# Nanobody variants against an actinomycete thioesterase domain protein

A leucine on a helix, with a phenylalanine beside it and acidic residues nearby, marks this site on a thioesterase domain-containing protein from Actinomycetota. All structures and binding outcomes here are computed predictions, not laboratory measurements.

Target sequence: MSDEISAETINLFVAGCFPELGSRCIDIGEEFAVAEYDLTDVARRPGGYISGPDQFRLADGALWFLALSATRQLQEMTVTSELSIRYLRPALGEKLFARAKLDSISRRSVVGSVSLWCDSEEKKVSVAQGTYSLPLA

Starting nanobody: ELQLVESGGGLVQAGGSLTVSCAASGRTSRISAMGWSRQAPGKERELVAVILKGGSTNYADTVKGRFTISRDNAKNTLYLQMNSLKPEDTAMYYCAAGDSDEPTKTYWGQGTQVTVSG

This is the structural model for those sequences.
């Protein structure tokens, strides 16, 4: 059995087709993906906080990586059908991470839950859930 | 440490064929996937093709059926065979590789120019 899709495979694919995504894949498994947001040129809110929209973009990216990993296919996604986020704590830190966890998968969709953190995964700054639509054949 | 060098670009007539190559050197044992992207003047970079360590391939819709990606693991060389070339294929073609130990790091070559006239 070839286990050919990996975090670096996803990052190569994303860099080639969606470099504005701003998210990088750190790790994947059958039912999860971990992502990091590129904060290099991101404008911070007053106080140095990472903005809600940037957290939302990372959540979306992590969900996409989860969809690629769970389907074992490198497909350009056309749409996120739904993504909702709740902000729990101010996001202050030099790094922003997300873990997407698989909730459901079908031929047409991937549903996942995402937790985001700066310093410690136990101290979440936001949580999200969403659906990524899969392309028809 | 991992280095990628593209070659084989040039001027070709519409409808023609060209093969570009990418030689990898350094820590090539860590490469799990390689690919080609291209960038035309004034346009964003776009994915052309990816090949995984086990040989599975993925192609952009704009090149499916015309382009073939392959790799020679003994020579650490990646190829892109381009057939039925069109003026819109004119671009700088970049080789890329992923590192299994540093998955957020993508290695890029400096590119080789492909120009399709007519």
């Amino acid at each position: 059995m070839s286990d050919e899709i990996s975090a670096e495979t996803i990052n190569l694919f994303v860099a080639g087709c969606f470099p504005e995504l701003g998210s990088r894949c750190i790790d994947i498994g059958e039912e999860f993906a971990v992502a990091e947001y590129d904060l290099t040129d991101v404008a911070r809110r007053p106080g140095g906080y990472i903005s809600g929209p940037d957290q939302f973009r990372l959540a979306d990216g992590a969900l996409w990586f989860l969809a690629l990993s769970a389907t074992r296919q490198l497909q350009e996604m056309t749409v996120t059908s739904e993504l909702s986020i709740r902000y729990l704590r101010p996001a202050l830190g030099e790094k922003l991470f997300a873990r997407a966890k698989l909730d459901s998968i079908s031929r047409r969709s991937v549903v996942g839950s995402v937790s985001l953190w700066c310093d410690s995964e136990e101290k979440k700054v936001s949580v999200a859930q969403g659906t990524y639509s899969l392309p028809l054949a | 440490e991992l280095q990628l060098v593209e070659s084989g670009g040039g001027l070709v007539q519409a409808g023609g064929s060209l093969t570009v190559s990418c030689a990898a050197s350094g820590r090539t044992s860590r490469i799990s996937a390689m690919g080609w992207s291209r960038q035309a003047p004034g346009k964003e970079r776009e994915l052309v093709a990816v090949i995984l360590k086990g040989g599975s391939t993925n192609y952009a819709d704009t090149v499916k059926g015309r382009f073939t990606i392959s790799r020679d693991n003994a020579k650490n060389t990646l190829y892109l065979q381009m057939n039925s070339l069109k003026p819109e294929d004119t671009a700088m073609y970049y080789c890329a590789a992923g590192d299994s130990d540093e998955p957020t790091k993508t290695y890029w070559g400096q590119g080789t120019q492909v120009t399709v006239s007519g």

Numbering runs sequentially along each chain, not by an antibody scheme. Each variant is built on and compared with the parent sequence, the best design so far.

## 1. Position 58

Asparagine 58 to tyrosine changes a CDR2 residue that rests against target Leu74. The variant ranks far better and becomes the parent sequence. Tyr58 keeps that contact, adds target Phe13 and Glu76, and hydrogen-bonds to the glutamate, although binder Ser32 loses its hydrogen bond to target Glu8. A ring tipped with a hydroxyl probably suits this partly hydrophobic, partly acidic patch.

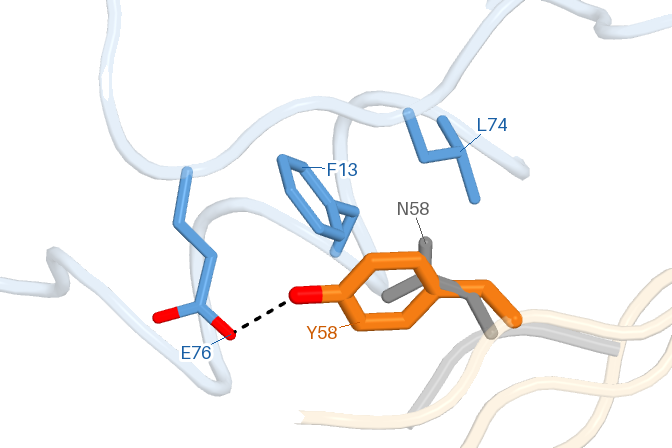
Asparagine 58 (gray) to tyrosine (orange), with target Phe13, Leu74 and Glu76 in blue. In every panel, a dashed line is a polar contact in that particular model; some don't hold up in repeat predictions, and the text doesn't count them.

## 2. Positions 55 and 104

Glycine 55 to asparagine in CDR2 accompanies threonine 104 to tyrosine in CDR3. The glycine backbone hydrogen-bonds to target Asp3, and the threonine meets target Arg24. Predicted binding is weaker. Both contacts persist and Tyr104 adds target Ile26, so the contacts do not explain the decline.

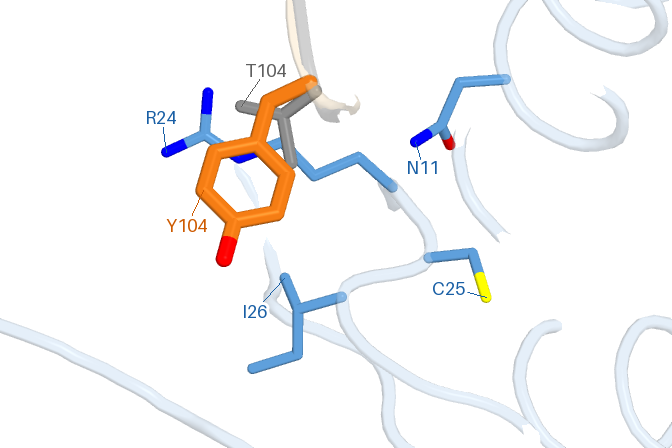
Threonine 104 to tyrosine, with target Arg24 and Ile26.

## 3. Positions 35 and 104

This variant pairs glycine 35 to valine, where CDR1 grazes target Leu12, with threonine 104 to histidine, against target Arg24. It comes out far behind in the prediction. His104 retains the arginine contact, while Val35 meets Leu12 and binder Val50 loses it, suggesting crowding around the leucine.

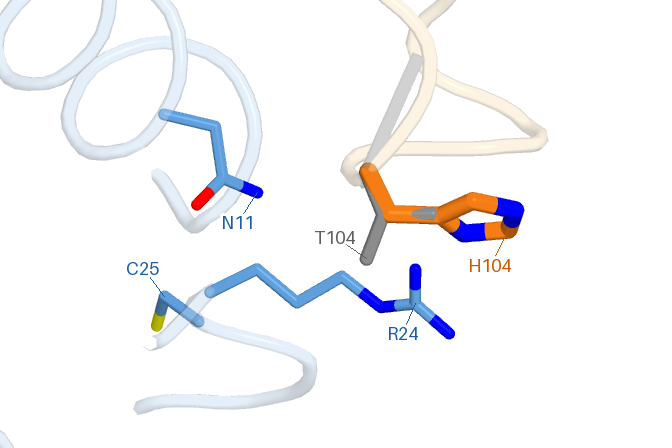
Threonine 104 to histidine, with target Asn11, Arg24 and Cys25.

## 4. Position 96

Alanine 96 to tyrosine enlarges a CDR3 residue lying against target Leu12. The result is far inferior by the score. Tyr96 reaches target Leu12 and Gly16, and binder Ser32 trades packing for hydrogen bonds with target Glu8. The ring may be too bulky for the helix to seat well.

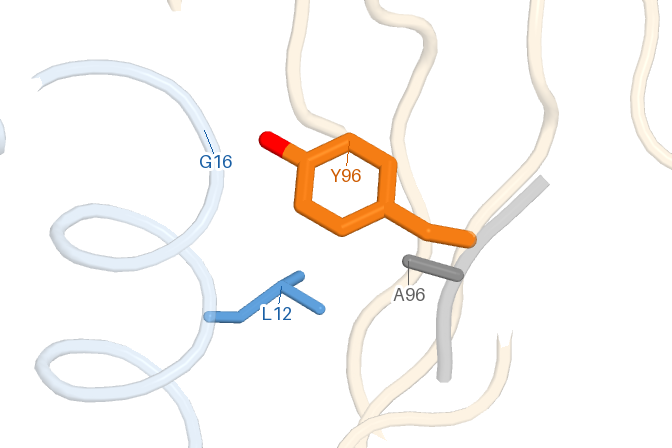
Alanine 96 to tyrosine, with target Leu12 and Gly16.

## 5. Positions 99 and 106

CDR3 receives aspartate 99 to leucine and threonine 106 to valine. The aspartate skims target Glu8, and the threonine lightly touches target Asn11, Leu12 and Ala15. The pair outperforms the parent sequence in silico and is carried forward.

Leu99 stays peripheral, while Val106 settles against target Asn11 and Ala15. Binder Ser32 regains its hydrogen bond to Glu8, and binder Thr104 its contact with target Ile26. Closer packing, removal of a negative charge near Glu8, or both could be responsible.

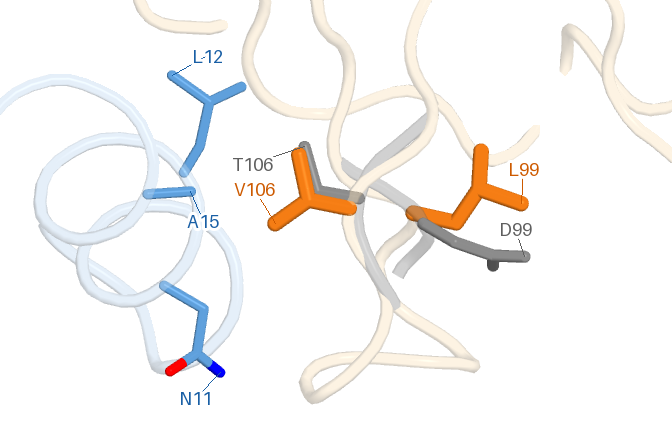
Threonine 106 to valine and aspartate 99 to leucine, with target Asn11, Leu12 and Ala15.

## 6. Positions 98 and 100

Glycine 98 to glutamate and serine 100 to aspartate alter CDR3 residues that brush target Glu8, the glycine also brushing Leu12. The variant ranks far worse. Glu98 contacts both and forms a salt bridge with target Arg24, while Asp100 has no lasting partner. The binder shifts and its Ser32 loses Glu8, perhaps because the added acids repel that glutamate.

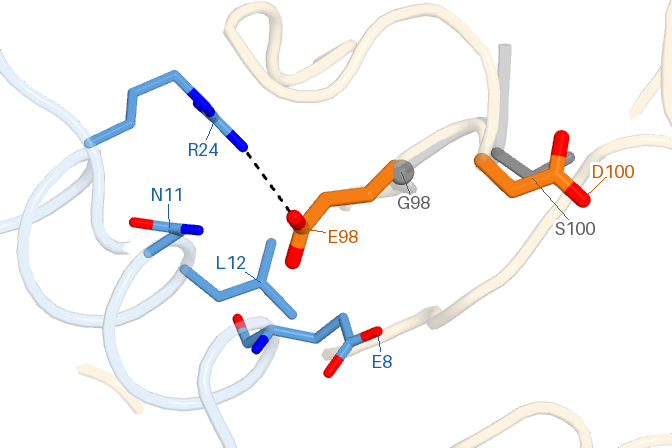
Glycine 98 to glutamate and serine 100 to aspartate near target Glu8, Leu12 and Arg24, with the old binder laid onto the new pose.

## 7. Positions 97 and 104

Alanine 97 to aspartate, at the fringe of target Leu12, joins threonine 104 to serine, against target Arg24 and Ile26. This CDR3 pair underperforms in silico. Asp97 remains marginal, and Ser104 hydrogen-bonds to Arg24 but gives up Ile26. Binder Ser32 and Val50 lose target Glu8 and Leu12 respectively, so lost contacts may outweigh the new bond.

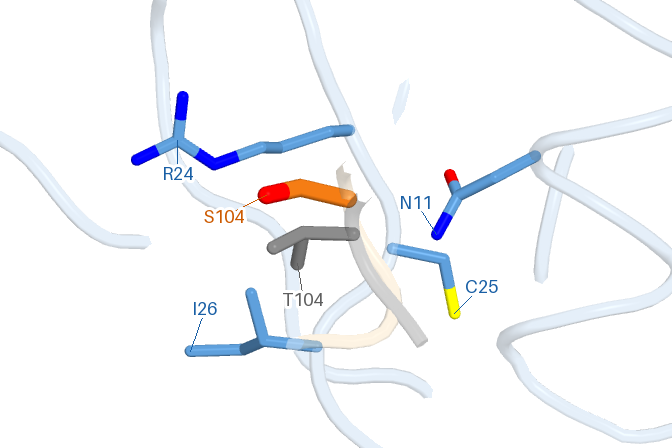
Threonine 104 to serine, with target Arg24 and Ile26.

## 8. Positions 98 and 104

Glycine 98 to arginine, close to target Glu8 and Leu12, comes with threonine 104 to lysine, against target Arg24 and Ile26. Predicted binding is far weaker. The binder cannot be placed reliably, so repulsion from Arg24 is only a conjecture.

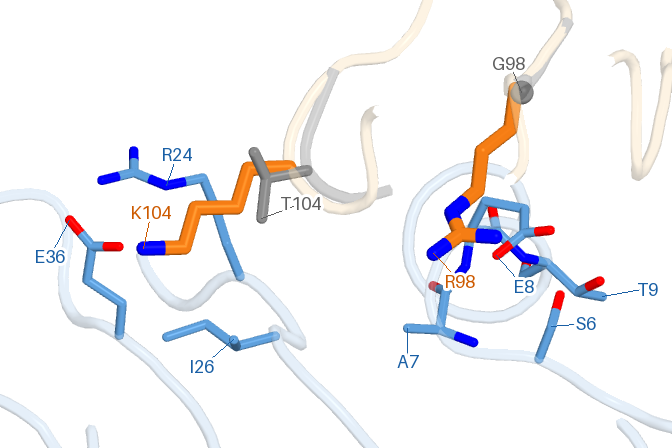
Glycine 98 to arginine and threonine 104 to lysine, laid onto the earlier pose near target Glu8, Arg24 and Ile26.

## 9. Position 32

Serine 32 to histidine replaces a CDR1 residue that touches and hydrogen-bonds to target Glu8. The ranking is about the same, and the parent sequence stays. His32 still touches Glu8 but bonds to the backbone of target Glu4, and binder Arg45 gains a bond to the backbone of target Ala15. These exchanges may roughly cancel.

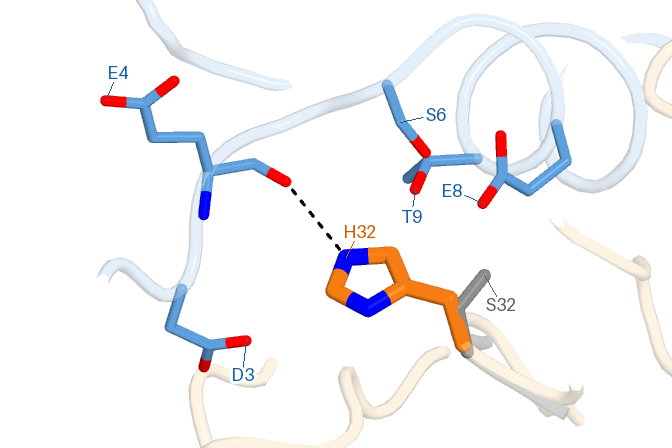
Serine 32 to histidine, with target Glu4 and Glu8.

## 10. Positions 98 and 104

Here glycine 98 to lysine, bordering target Glu8 and Leu12, accompanies threonine 104 to tyrosine, at target Arg24 and Ile26. The variant comes out roughly level in the prediction and is not kept. In a shifted pose, Lys98 lies along target Glu8, Asn11 and Leu12. Tyr104 meets target Arg24, Glu36, Tyr37 and Asp38, hydrogen-bonding to Glu36 and Tyr37. These gains may offset lost CDR1 contacts with target Glu8 and Thr9.

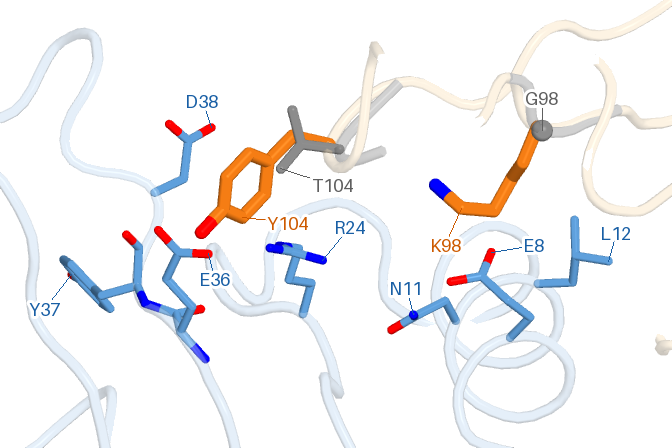
Glycine 98 to lysine and threonine 104 to tyrosine near target Glu8, Arg24 and Glu36, with the old binder laid onto the new pose.

## 11. Positions 33 and 55

Alanine 33 to tyrosine changes a CDR1 contact with target Thr9, and glycine 55 to asparagine a backbone partner of target Asp3. The variant is far inferior by the score and yields no dependable binding arrangement. The ring may not fit against the helix, though Asn55 also appears in variant 2, which ranks worse.

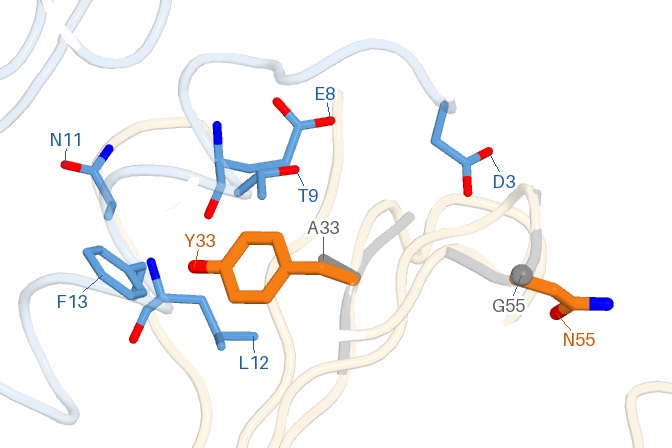
Alanine 33 to tyrosine and glycine 55 to asparagine, laid onto the earlier pose near target Asp3, Thr9 and Leu12.

## 12. Positions 96 and 99

Alanine 96 to valine, against target Leu12, is combined with leucine 99 to tyrosine, at the edge of target Glu8. The pair underperforms heavily in silico. Both positions keep their contacts, but binder Ala33, Val50 and Tyr58 lose packing against target Thr9, Leu74 and Glu76 respectively. As in variant 4, bulk at 96 may disturb the wider fit.

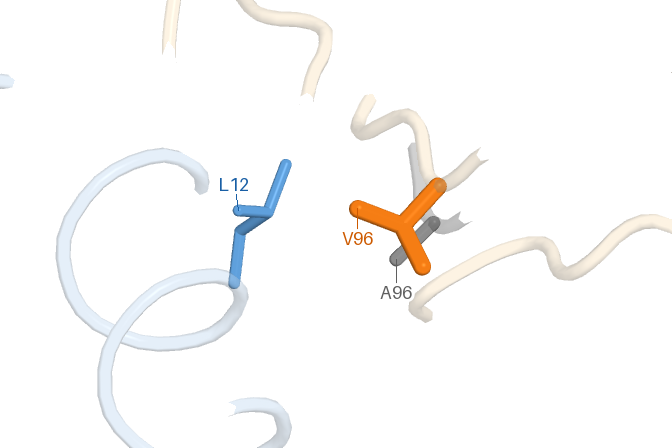
Alanine 96 to valine, with target Leu12.

## 13. Position 98

Glycine 98 to histidine is made alone, where the binder just reaches target Glu8 and Leu12. It ranks far worse, and no trustworthy pose emerges. A rigid ring may be harder to accommodate than the flexible lysine of variant 10.

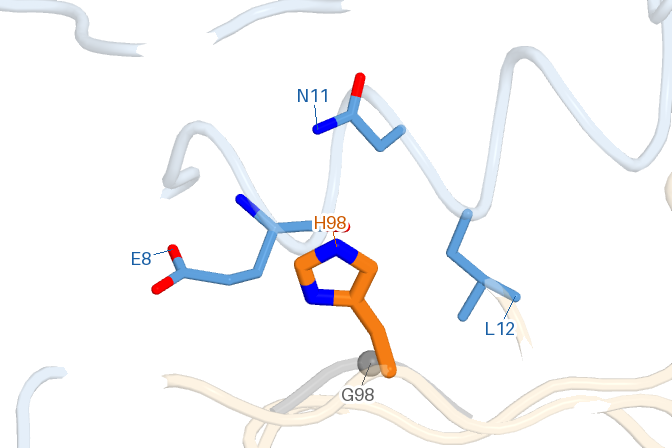
Glycine 98 to histidine, with target Glu8, Asn11 and Leu12.

## 14. Positions 35 and 52

Glycine 35 to leucine adds bulk where target Leu12 is only grazed, and leucine 52 to valine shortens a CDR2 contact with target Asp3 and Thr9. Predicted binding is much weaker. Val52 only skims target Glu4 and Thr9. Leu35 engages Leu12, but binder Val50 and Ala96 lose it, echoing variant 3. Either replacement could be costly.

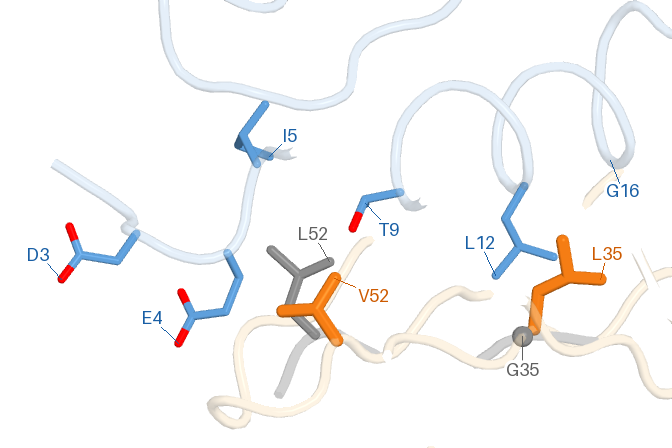
Leucine 52 to valine and glycine 35 to leucine, with target Asp3, Thr9 and Leu12.

## 15. Position 98

Glycine 98 to alanine adds a methyl group at the faint contact with target Glu8 and Leu12. Predicted binding is essentially unchanged, so glycine stays. Ala98 fits against both residues, but binder Ala33 loses target Thr9 and binder Ala96 loses Leu12, apparently an even trade.

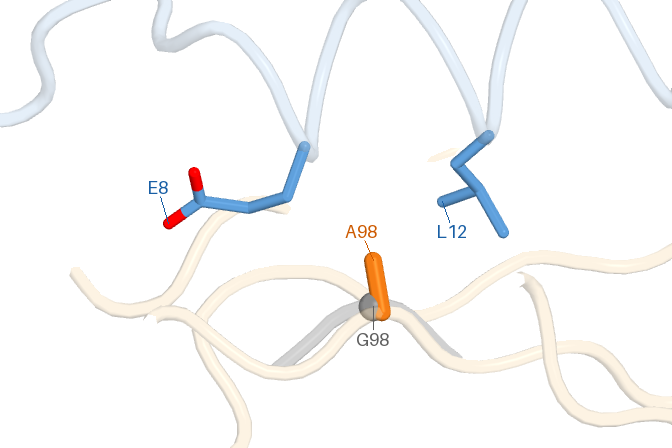
Glycine 98 to alanine, with target Glu8 and Leu12.

## 16. Positions 30 and 33

CDR1 receives arginine 30 to serine and alanine 33 to valine. The arginine has no consistent target contact, and the alanine touches target Thr9. The variant comes out ahead in the prediction and is kept. Ser30 is likewise unengaged, whereas Val33 spans target Glu8, Thr9 and Leu12. That broader packing is a plausible cause, though neither replacement is tested alone.

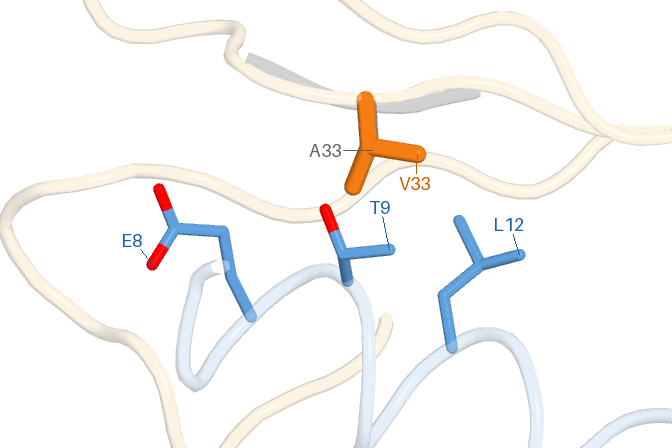
Alanine 33 to valine, with target Glu8, Thr9 and Leu12.

## What the target favors

Variant 16 is the best overall and ranks far better than the start, carrying Ser30, Val33, Tyr58, Leu99 and Val106 with a confidently predicted interface.

Final sequence: ELQLVESGGGLVQAGGSLTVSCAASGRTSSISVMGWSRQAPGKERELVAVILKGGSTYYADTVKGRFTISRDNAKNTLYLQMNSLKPEDTAMYYCAAGLSDEPTKVYWGQGTQVTVSG

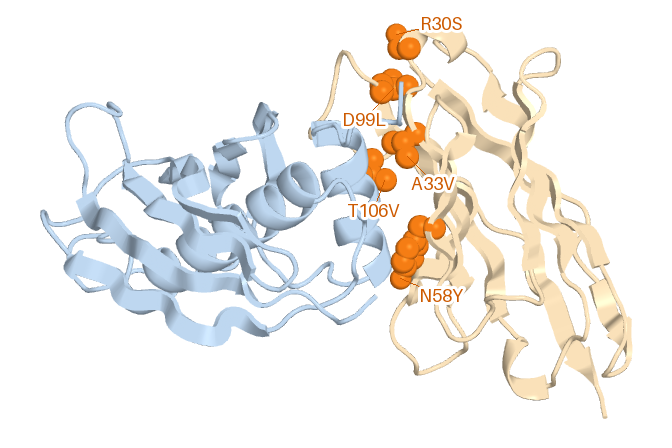
The final complex, target pale blue and binder pale orange, with side chains that differ from the start as orange spheres.

The predictions favor compact hydrophobic side chains around the target helix: binder Val33, Val50 and Ala96 at target Leu12, and binder Val106 at target Asn11 and Ala15. From the framework, Trp108 also covers Ala15, and Leu47 covers target Phe13, Gly16 and Cys17. Tyrosine at binder position 58, joining aromatic packing to a hydrogen bond, is the only gain traced to a single replacement.

Around this core, the modelled interface uses hydrogen bonds from binder Gly54, Gly55 and Ser56 to target Asp3, from binder Ser32 to target Glu8, and from the binder's Pro103 backbone to target Asn11. Histidine serves about equally at 32. Threonine remains the safest choice at 104, against target Arg24 and Ile26, although its alternatives appear only in paired replacements.

The predictions also favor leaving room near Leu12, with glycine at binder position 35, alanine at 96, and glycine or alanine at 98. They disfavor Tyr96 and His98 directly. With less certain attribution, they disfavor Tyr33, larger residues at 35, Val52, Asn55, Val96, Arg98, and acids at 97, 98 or 100. Lys98 with Tyr104 only breaks even, in a shifted pose. Added contacts tend not to improve the prediction when they cost the existing fit along the helix.